Nanobody variants against the RsbRD N-terminal domain protein

The target is an RsbT co-antagonist protein RsbRD N-terminal domain-containing protein from Chlorobiaceae, possibly just one domain of it. The site of interest is a mostly helical surface bordered by a loop.

Target sequence: MNREIVQLIREKRQIVLDQWKGYVLSLFPSAMKSATPIAQAIEHGLGDVLDSFETTPEKRTAALSGVIRILAVQSFSPSKSMSVFFALRSILREIGGSGKRQIKQKHWDEFQTSMEQLTLEAFDSYMVHREKIYQLKVDESLRQSFMTRRGTRA

Starting nanobody, 121 residues: EVQLVESGGGLVQPGGSLRLSCAASGFPDFAFLVIGWVRRAPGKGEELVAYIWVRTGRTDYADSVKGRFTISADISKNTAYLQMNSLRVEDTAVYYCAKGLSWSKLEFDHWGQGTLVTVSS

Structure prediction before any mutation:
């Protein structure tokens, strides 16, 4: 991750997190209050992702999985779930462009490449979690079929 | 330069309809904006009428306009709209398009010039 963008995140962490959390909560069909357990889990997970940009790929993958697991069980389309990472990009460009700090285009270009990689990682994680959900539904359907057949009596 | 430009205001009789437009320019990512309509009636303060999260499509409305007004956005035109139906005299106001600054407080940091809506016989 580009060092200038990581520094912006450090300097504006709470503002970035608040705006990013707000975007994610706006995906839900009804108003989601920030005090709910799911909203708190989202905030924690998004914070972990922000903090992961200075860490190892393993820790970044774990942070992404934590957030994506929550998104994958919702009724949103996959594209809405992935838009979460496009929102982060837009939030950072607005904060970095509207403040007194000026970040050169070359750094934004490097950041764009990093965000593309992050979004691809998130998609892979999303598909892993969706597959687990589908497998659980298949297993439950098979279990119910066995219970129905075994219920036959003389 | 970032700008919000309202249009579509005018004089209309009670029960009539108007459609306000808010053209956004200079914003890098219109789809990720929160756009609101705020009105100021003579002798009254500002009232947040409606807002939309453009990308997600989430909307909300003041109780005074629910069922009569509809906010929408067209990302391809960088434009938000306020469809106002069943207009009443008390809807007379200057209507401003505004862009949200903070998610949790719906604070607005960019405003249009305003467009006058007059509902009168």
């Amino acid at each position: 991750m580009n060092r200038e963008i990581v520094q912006l995140i450090r300097e504006k962490r709470q503002i970035v997190l608040d705006q990013w959390k707000g975007y994610v909560l706006s995906l839900f069909p009804s108003a989601m209050k920030s005090a709910t357990p799911i909203a708190q889990a989202i905030e924690h997970g998004l914070g972990d992702v922000l903090d992961s940009f200075e860490t190892t790929p393993e820790k970044r993958t774990a942070a992404l999985s934590g957030v994506i697991r929550i998104l994958a069980v919702q009724s949103f389309s996959p594209s809405k779930s992935m838009s979460v990472f496009f929102a982060l990009r837009s939030i950072l460009r607005e904060i970095g462009g509207s403040g007194k700090r000026q970040i050169k285009q070359k750094h934004w270009d490097e950041f764009q490449t990093s965000m593309e990689q992050l979004t691809l990682e998130a998609f892979d994680s999303y598909m892993v979690h969706r597959e687990k959900i589908y497998q659980l539904k298949v297993d439950e359907s098979l279990r119910q079929s066995f219970m129905t057949r075994r219920g036959t009596r003389a | 330069e970032v700008q919000l430009v309202e249009s579509g205001g005018g004089l209309v009789q009670p029960g009539g309809s108007l459609r306000l437009s808010c053209a956004a320019s200079g914003f890098p990512d219109f789809a990720f904006l929160v756009i609101g309509w705020v009105r100021r009636a003579p002798g009254k303060g500002e009232e947040l009428v409606a807002y939309i999260w453009v990308r997600t499509g989430r909307t909300d409305y003041a109780d005074s306009v629910k069922g009569r007004f509809t906010i929408s956005a067209d990302i391809s035109k960088n434009t938000a709209y306020l469809q106002m139906n069943s207009l009443r005299v008390e809807d007379t106001a200057v209507y401003y398009c505004a862009k949200g600054l903070s998610w949790s407080k719906l604070e607005f940091d960019h405003w249009g010039q305003g467009t006058l809506v007059t509902v009168s016989s």

All structures and effects on binding here are a prediction model's guesses, presumably reasonable but never measured. Each design mutates the parent sequence, meaning the best one so far, beginning with a nanobody that the model cannot place reliably on the target. Target residues are always marked as such, and all others are the nanobody's.

1. What does F32Y/V34I/L101K do to the starting sequence? The modelled interface improves, and this becomes the parent sequence. The nanobody now has a defined position, with Y32 in CDR1 nestled against target Y23, F86, A87 and S90. I34 makes no consistent contact, and K101 in CDR3 only grazes target Q19 and E94. The tyrosine is the most engaged, but this design does not separate the three effects.

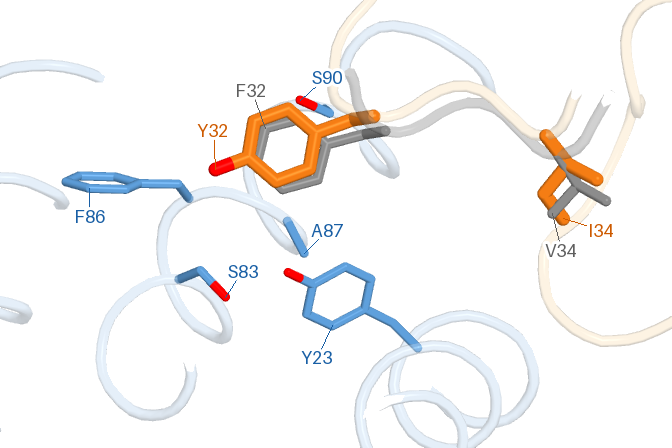
F32Y/V34I, with old side chains in gray, new ones in orange, and target Y23, F86, A87 and S90 in blue. Throughout, dashed lines are the polar contacts of just the one model drawn; only those that persist from model to model count as bonds in the text.

2. How does Y32W/W53D fare? It ranks far lower and is dropped. In the parent sequence, Y32 fills its patch around target F86, while W53 in CDR2 lies over target G22 and S26. The variant has no dependable placement. Tryptophan may be too bulky at 32, or aspartate too small and charged to replace a flat ring at 53.

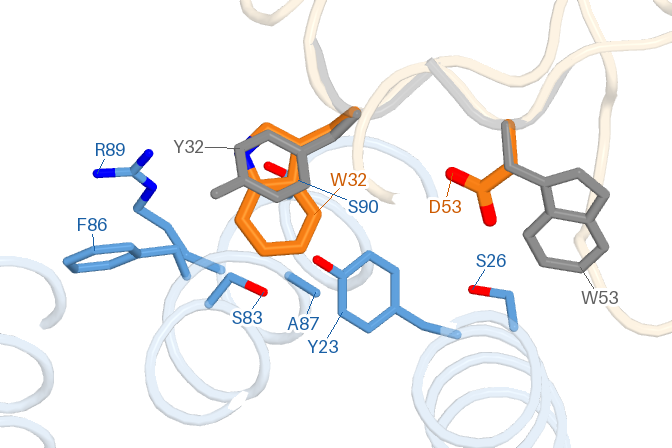
Y32W/W53D overlaid on the parent sequence's pose, near target Y23, S26, F86 and S90.

3. What about D29Y/W103S/D109R? Predicted binding is greatly reduced. D29 only brushes target R89 and S90, and D109 sits near the like-charged target E94, so arginine there looks sensible. However, serine removes the large ring that W103 lays against target Q19, Y23 and I91. That loss could outweigh any benefit, although the model's uncertainty about where the variant sits leaves this open.

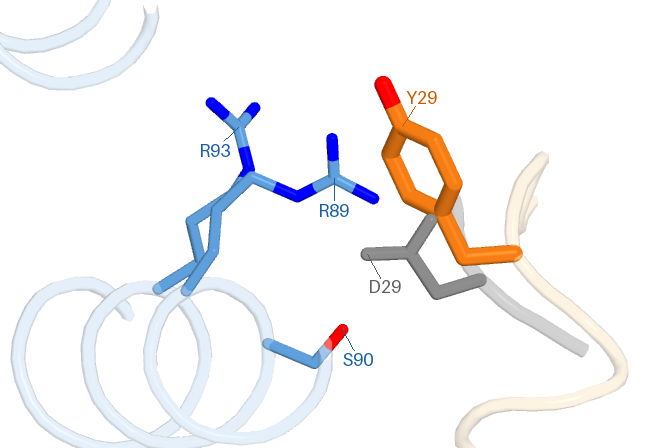
D29Y overlaid on the parent sequence's pose, beside target R89, S90 and R93.

4. Where does D29N/K101R rank? It ranks lower. Neither old residue makes more than glancing contact, D29 with target R89 and S90 and K101 with target Q19 and E94, yet the nanobody's position becomes uncertain. Losing a negative charge near a target arginine may matter, but the contacts explain little.

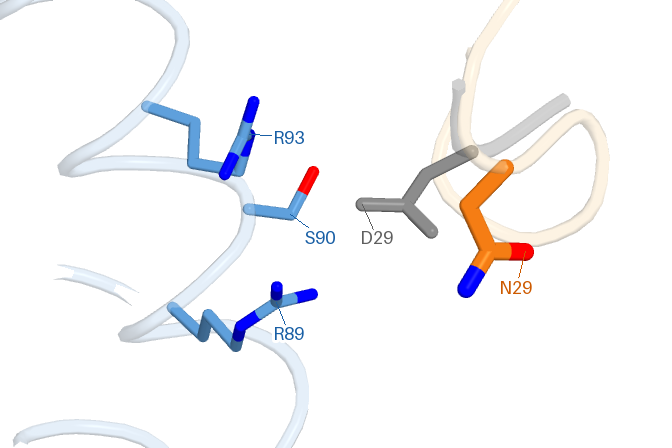
D29N beside target R89, S90 and R93.

5. What follows from Y32F/S104E? The modelled interface deteriorates sharply, leaving no clear binding arrangement. Position 32 keeps its ring but loses its hydroxyl. S104, which rests against target D18 and Q19, becomes a longer, acidic residue that the target aspartate might repel. Either mutation could be responsible.

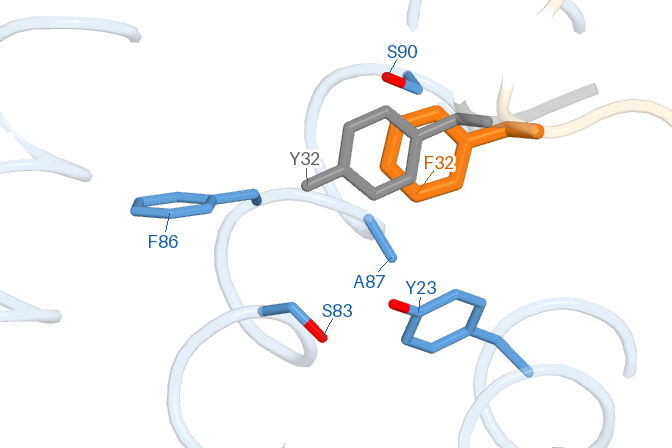
Y32F among target Y23, S83, F86, A87 and S90.

6. What does Y32Q do alone? It is predicted to be highly damaging, and the model no longer settles on a placement. Glutamine offers a polar tip but no broad ring to press against target Y23, F86, A87 and S90, which suggests that polarity alone is insufficient here.

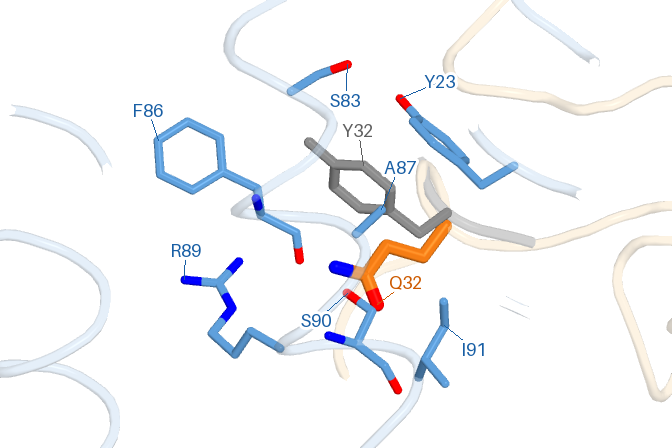
Y32Q overlaid on the parent sequence's pose, among target Y23, F86, A87 and S90.

7. How does P28Y compare? Predicted binding is improved, and the mutation is kept. Proline has no lasting contact, whereas Y28 lies along target R89, S90, R93 and E94, hydrogen bonding to target R89 and, through its backbone, to target E94. Tyrosine's reach and less constrained backbone plausibly both help. Elsewhere, F27 meets target E94, W53 meets target Y23, and R58 bonds to the backbone of target F28. In exchange, K99 loses its salt bridge to target E94, and W103 leaves target Q19 and Y23.

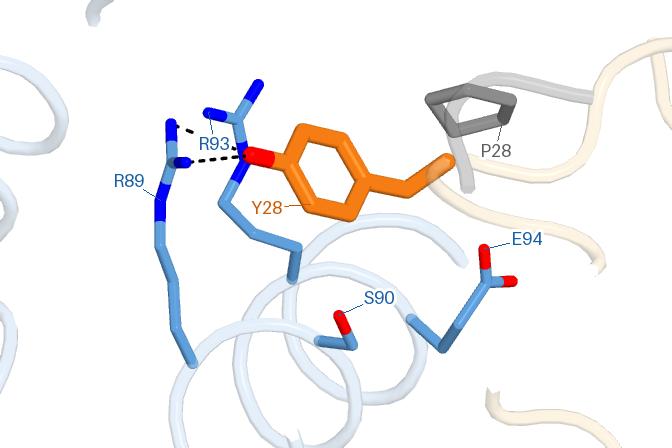
P28Y alongside target R89, S90, R93 and E94.

8. What happens with W53F/R58K in CDR2? The design is superior by the score and becomes the parent sequence. F53 covers target G22, Y23 and S26 just as tryptophan does, so the smaller ring appears sufficient. Where R58 hydrogen bonds to the backbone of target S26 and F28, K58 bonds to that of target F28, P29 and S30 while still touching target S26. Lysine's compact charged tip may suit this loop's carbonyls, though neither mutation is tested alone.

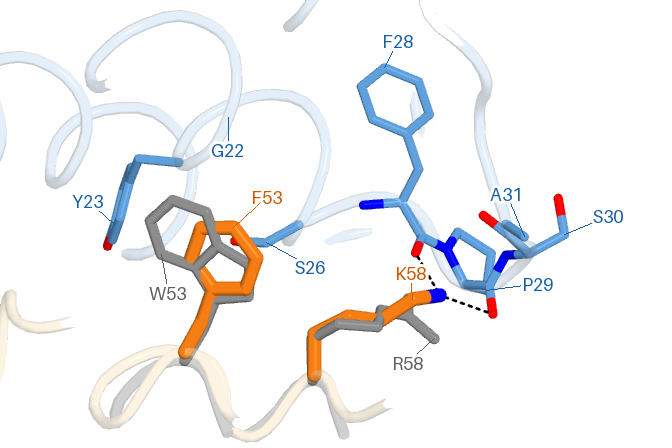
W53F/R58K with target G22, Y23, S26, F28, P29 and S30.

9. What is the effect of Y28R/F53Y/R55P? The design ranks far lower and cannot be placed with confidence. Arginine replaces the Y28 ring beside the positive target R93, a hydroxyl is added where F53 meets target G22, Y23 and S26, and proline replaces R55, which leans on target Y23. Repulsion, crowding and a distorted loop are all possible causes.

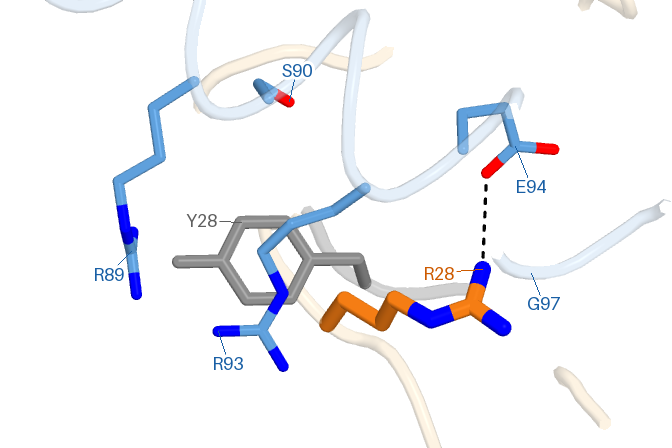
Y28R near target R89, S90, R93 and E94.

10. How does Y32F fare by itself in the current parent sequence? Predicted binding is greatly reduced. Phenylalanine still touches target Y23, F86, A87 and S90, but the nanobody shifts. F27 and the Y28 backbone lose their hold on target E94, and F53 leaves target G22. New contacts, from Y28 to target R89, the T56 backbone to target K80 and K99 to target E94, do not compensate. The hydroxyl seems to help set the orientation, although no hydrogen bond of its own is seen to explain this.

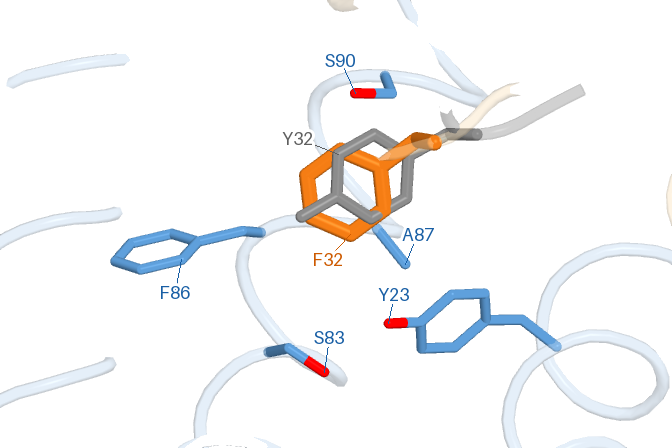
Y32F with target Y23, S83, F86, A87 and S90.

11. What comes of S102R/W103Q in CDR3? The modelled interface deteriorates severely, and its geometry becomes uncertain. S102 and the W103 backbone hydrogen bond to target D18 in the parent sequence, while the tryptophan covers target G22 and L25. Arginine could pair with an aspartate but may be too long here, and glutamine offers much less nonpolar surface.

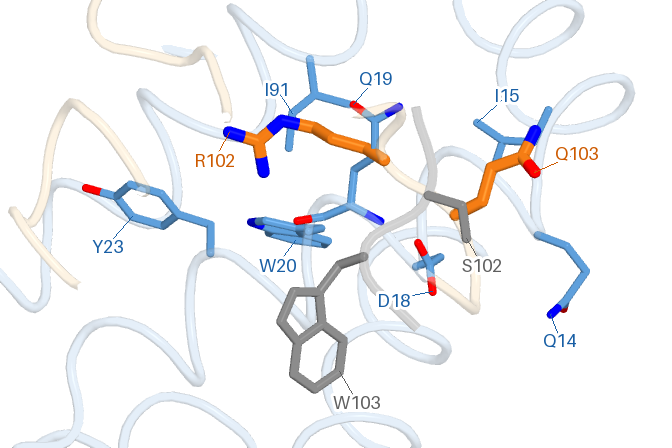
S102R/W103Q overlaid on the parent sequence's pose, near target I15, D18, Q19 and Y23.

12. And Y32L? It is far inferior by the score, with no reliable placement. Leucine is hydrophobic, but it brings neither a flat ring nor a hydroxyl to target Y23, F86, A87 and S90. Taken with the other substitutions at 32, this suggests that the patch favors tyrosine's particular shape and polar tip together.

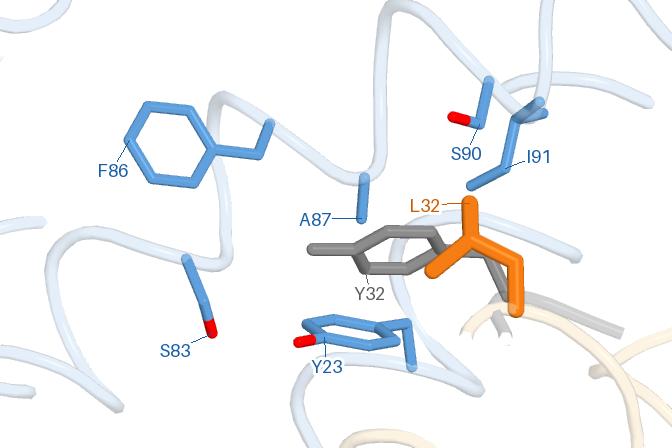
Y32L among target Y23, F86, A87 and S90.

13. What does Y28P/S104E bring? The pair is predicted to be very damaging, and the model loses track of where the nanobody belongs. Proline removes the ring lying on target S90 and R93 and may disrupt the backbone bond to target E94. S104 by now hydrogen bonds to target D18, so glutamate would put an acid beside an acid. Both may contribute.

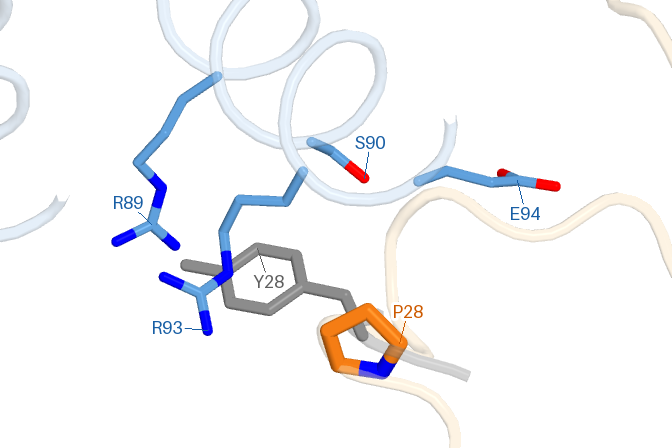
Y28P beside target R89, S90, R93 and E94.

14. Where does R55L/G57E/K58R land? It ranks far lower, without a well-defined complex. The mutations replace R55 against target Y23 and K58 against the backbone of target F28, P29 and S30. G57 has no regular partner, but glycine may allow a turn that CDR2 needs. Earlier parent sequences sit on the target with R58, so that mutation seems unlikely to be the whole cause.

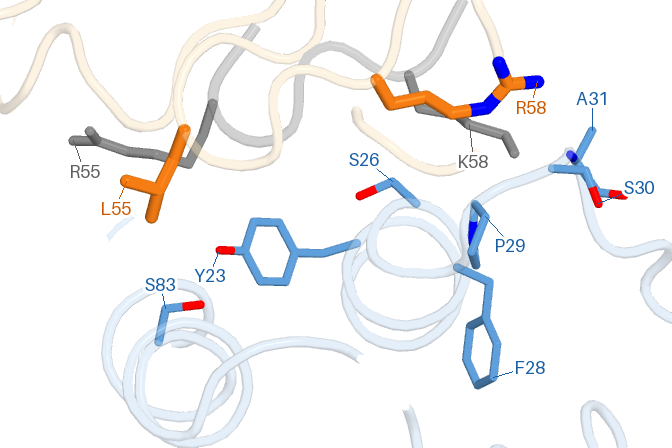
R55L/K58R with target Y23, S26, F28, P29 and S30.

15. What about G100L/K101L? Predicted binding is greatly improved, and both mutations are carried forward. L101, the starting residue at that position, keeps lysine's backbone hydrogen bond to target Q19 and adds hydrophobic contact with target I15. L100 just skims target Q19, where glycine has no stable contact. F53 and K58 also reach target M32, and W103 gains a bond to the backbone of target D18, while S104 loses its own backbone bond to that residue. Better nonpolar packing and a firmer CDR3 could each play a part.

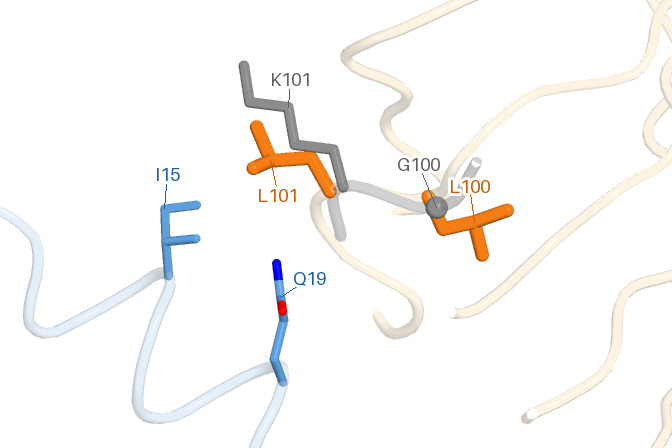
G100L/K101L next to target I15 and Q19.

16. How does F53I/S102N turn out? The modelled interface deteriorates markedly. F53 lies against target G22, Y23, S26 and M32, but isoleucine only grazes the first three. N102 scarcely reaches target D18 and lacks serine's hydrogen bond. K58 also loses its contacts with target P29, S30 and M32, although S104 regains its backbone bond to target D18. Keeping a residue's general chemical class apparently does not preserve the fit.

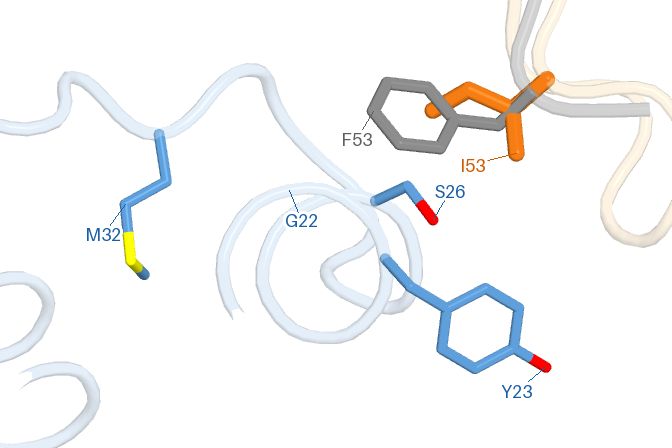
F53I facing target G22, Y23, S26 and M32.

17. What does L33D/T56S do? It is far inferior by the score, and its placement is uncertain. L33 rests against target E94, where aspartate would bring like charges together. T56 touches target Y23, S26 and L27 and hydrogen bonds to target S26; serine keeps the hydroxyl but loses a methyl group. Repulsion, lost packing or both may explain the result.

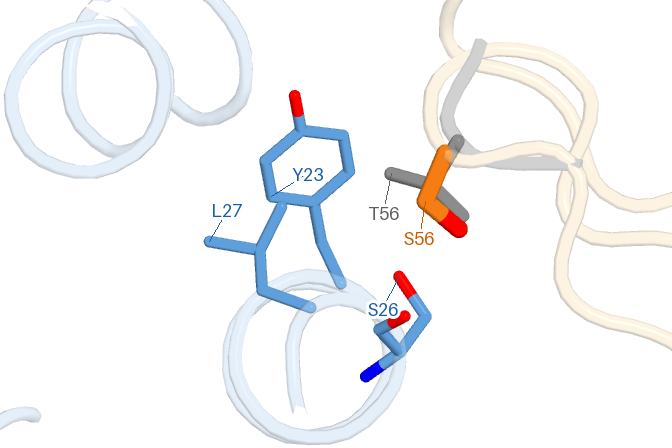
T56S overlaid on the parent sequence's pose, near target Y23, S26 and L27.

Design 15 is the best overall, ranking far higher than the start, with a confidently predicted interface. Its net mutations are P28Y/F32Y/V34I/W53F/R58K/G100L.

Final sequence: EVQLVESGGGLVQPGGSLRLSCAASGFYDFAYLIIGWVRRAPGKGEELVAYIFVRTGKTDYADSVKGRFTISADISKNTAYLQMNSLRVEDTAVYYCAKLLSWSKLEFDHWGQGTLVTVSS

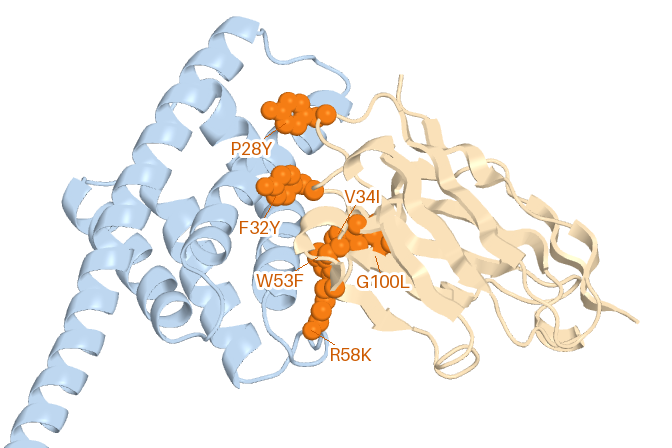
The whole final complex, with the target in pale blue, the nanobody in pale orange and side chains that differ from the start as orange spheres.

The predictions favor aromatic rings against this target's helices. The clearest preferences, both supported by single mutations, are tyrosine at 32, among target Y23, F86, A87 and S90, and tyrosine at 28, along target S90, R93 and E94. Combined mutations point less firmly to phenylalanine at 53 and tryptophan at 103 around target G22 and M32, leucines at 100 and 101 near target Q19 and I15, and lysine at 58 for the target's loop backbone. Small hydroxyl-bearing residues supply further hydrogen bonds, from T56 to target S26 and from S102 and S104 to target D18.

The predictions disfavor every replacement tried for Y32, even phenylalanine. Designs also rank far lower when they lose the ring at 28, 53 or 103, or place an acid at 33 or 104 beside target E94 or D18, though each of those mutations comes with others that may share the blame.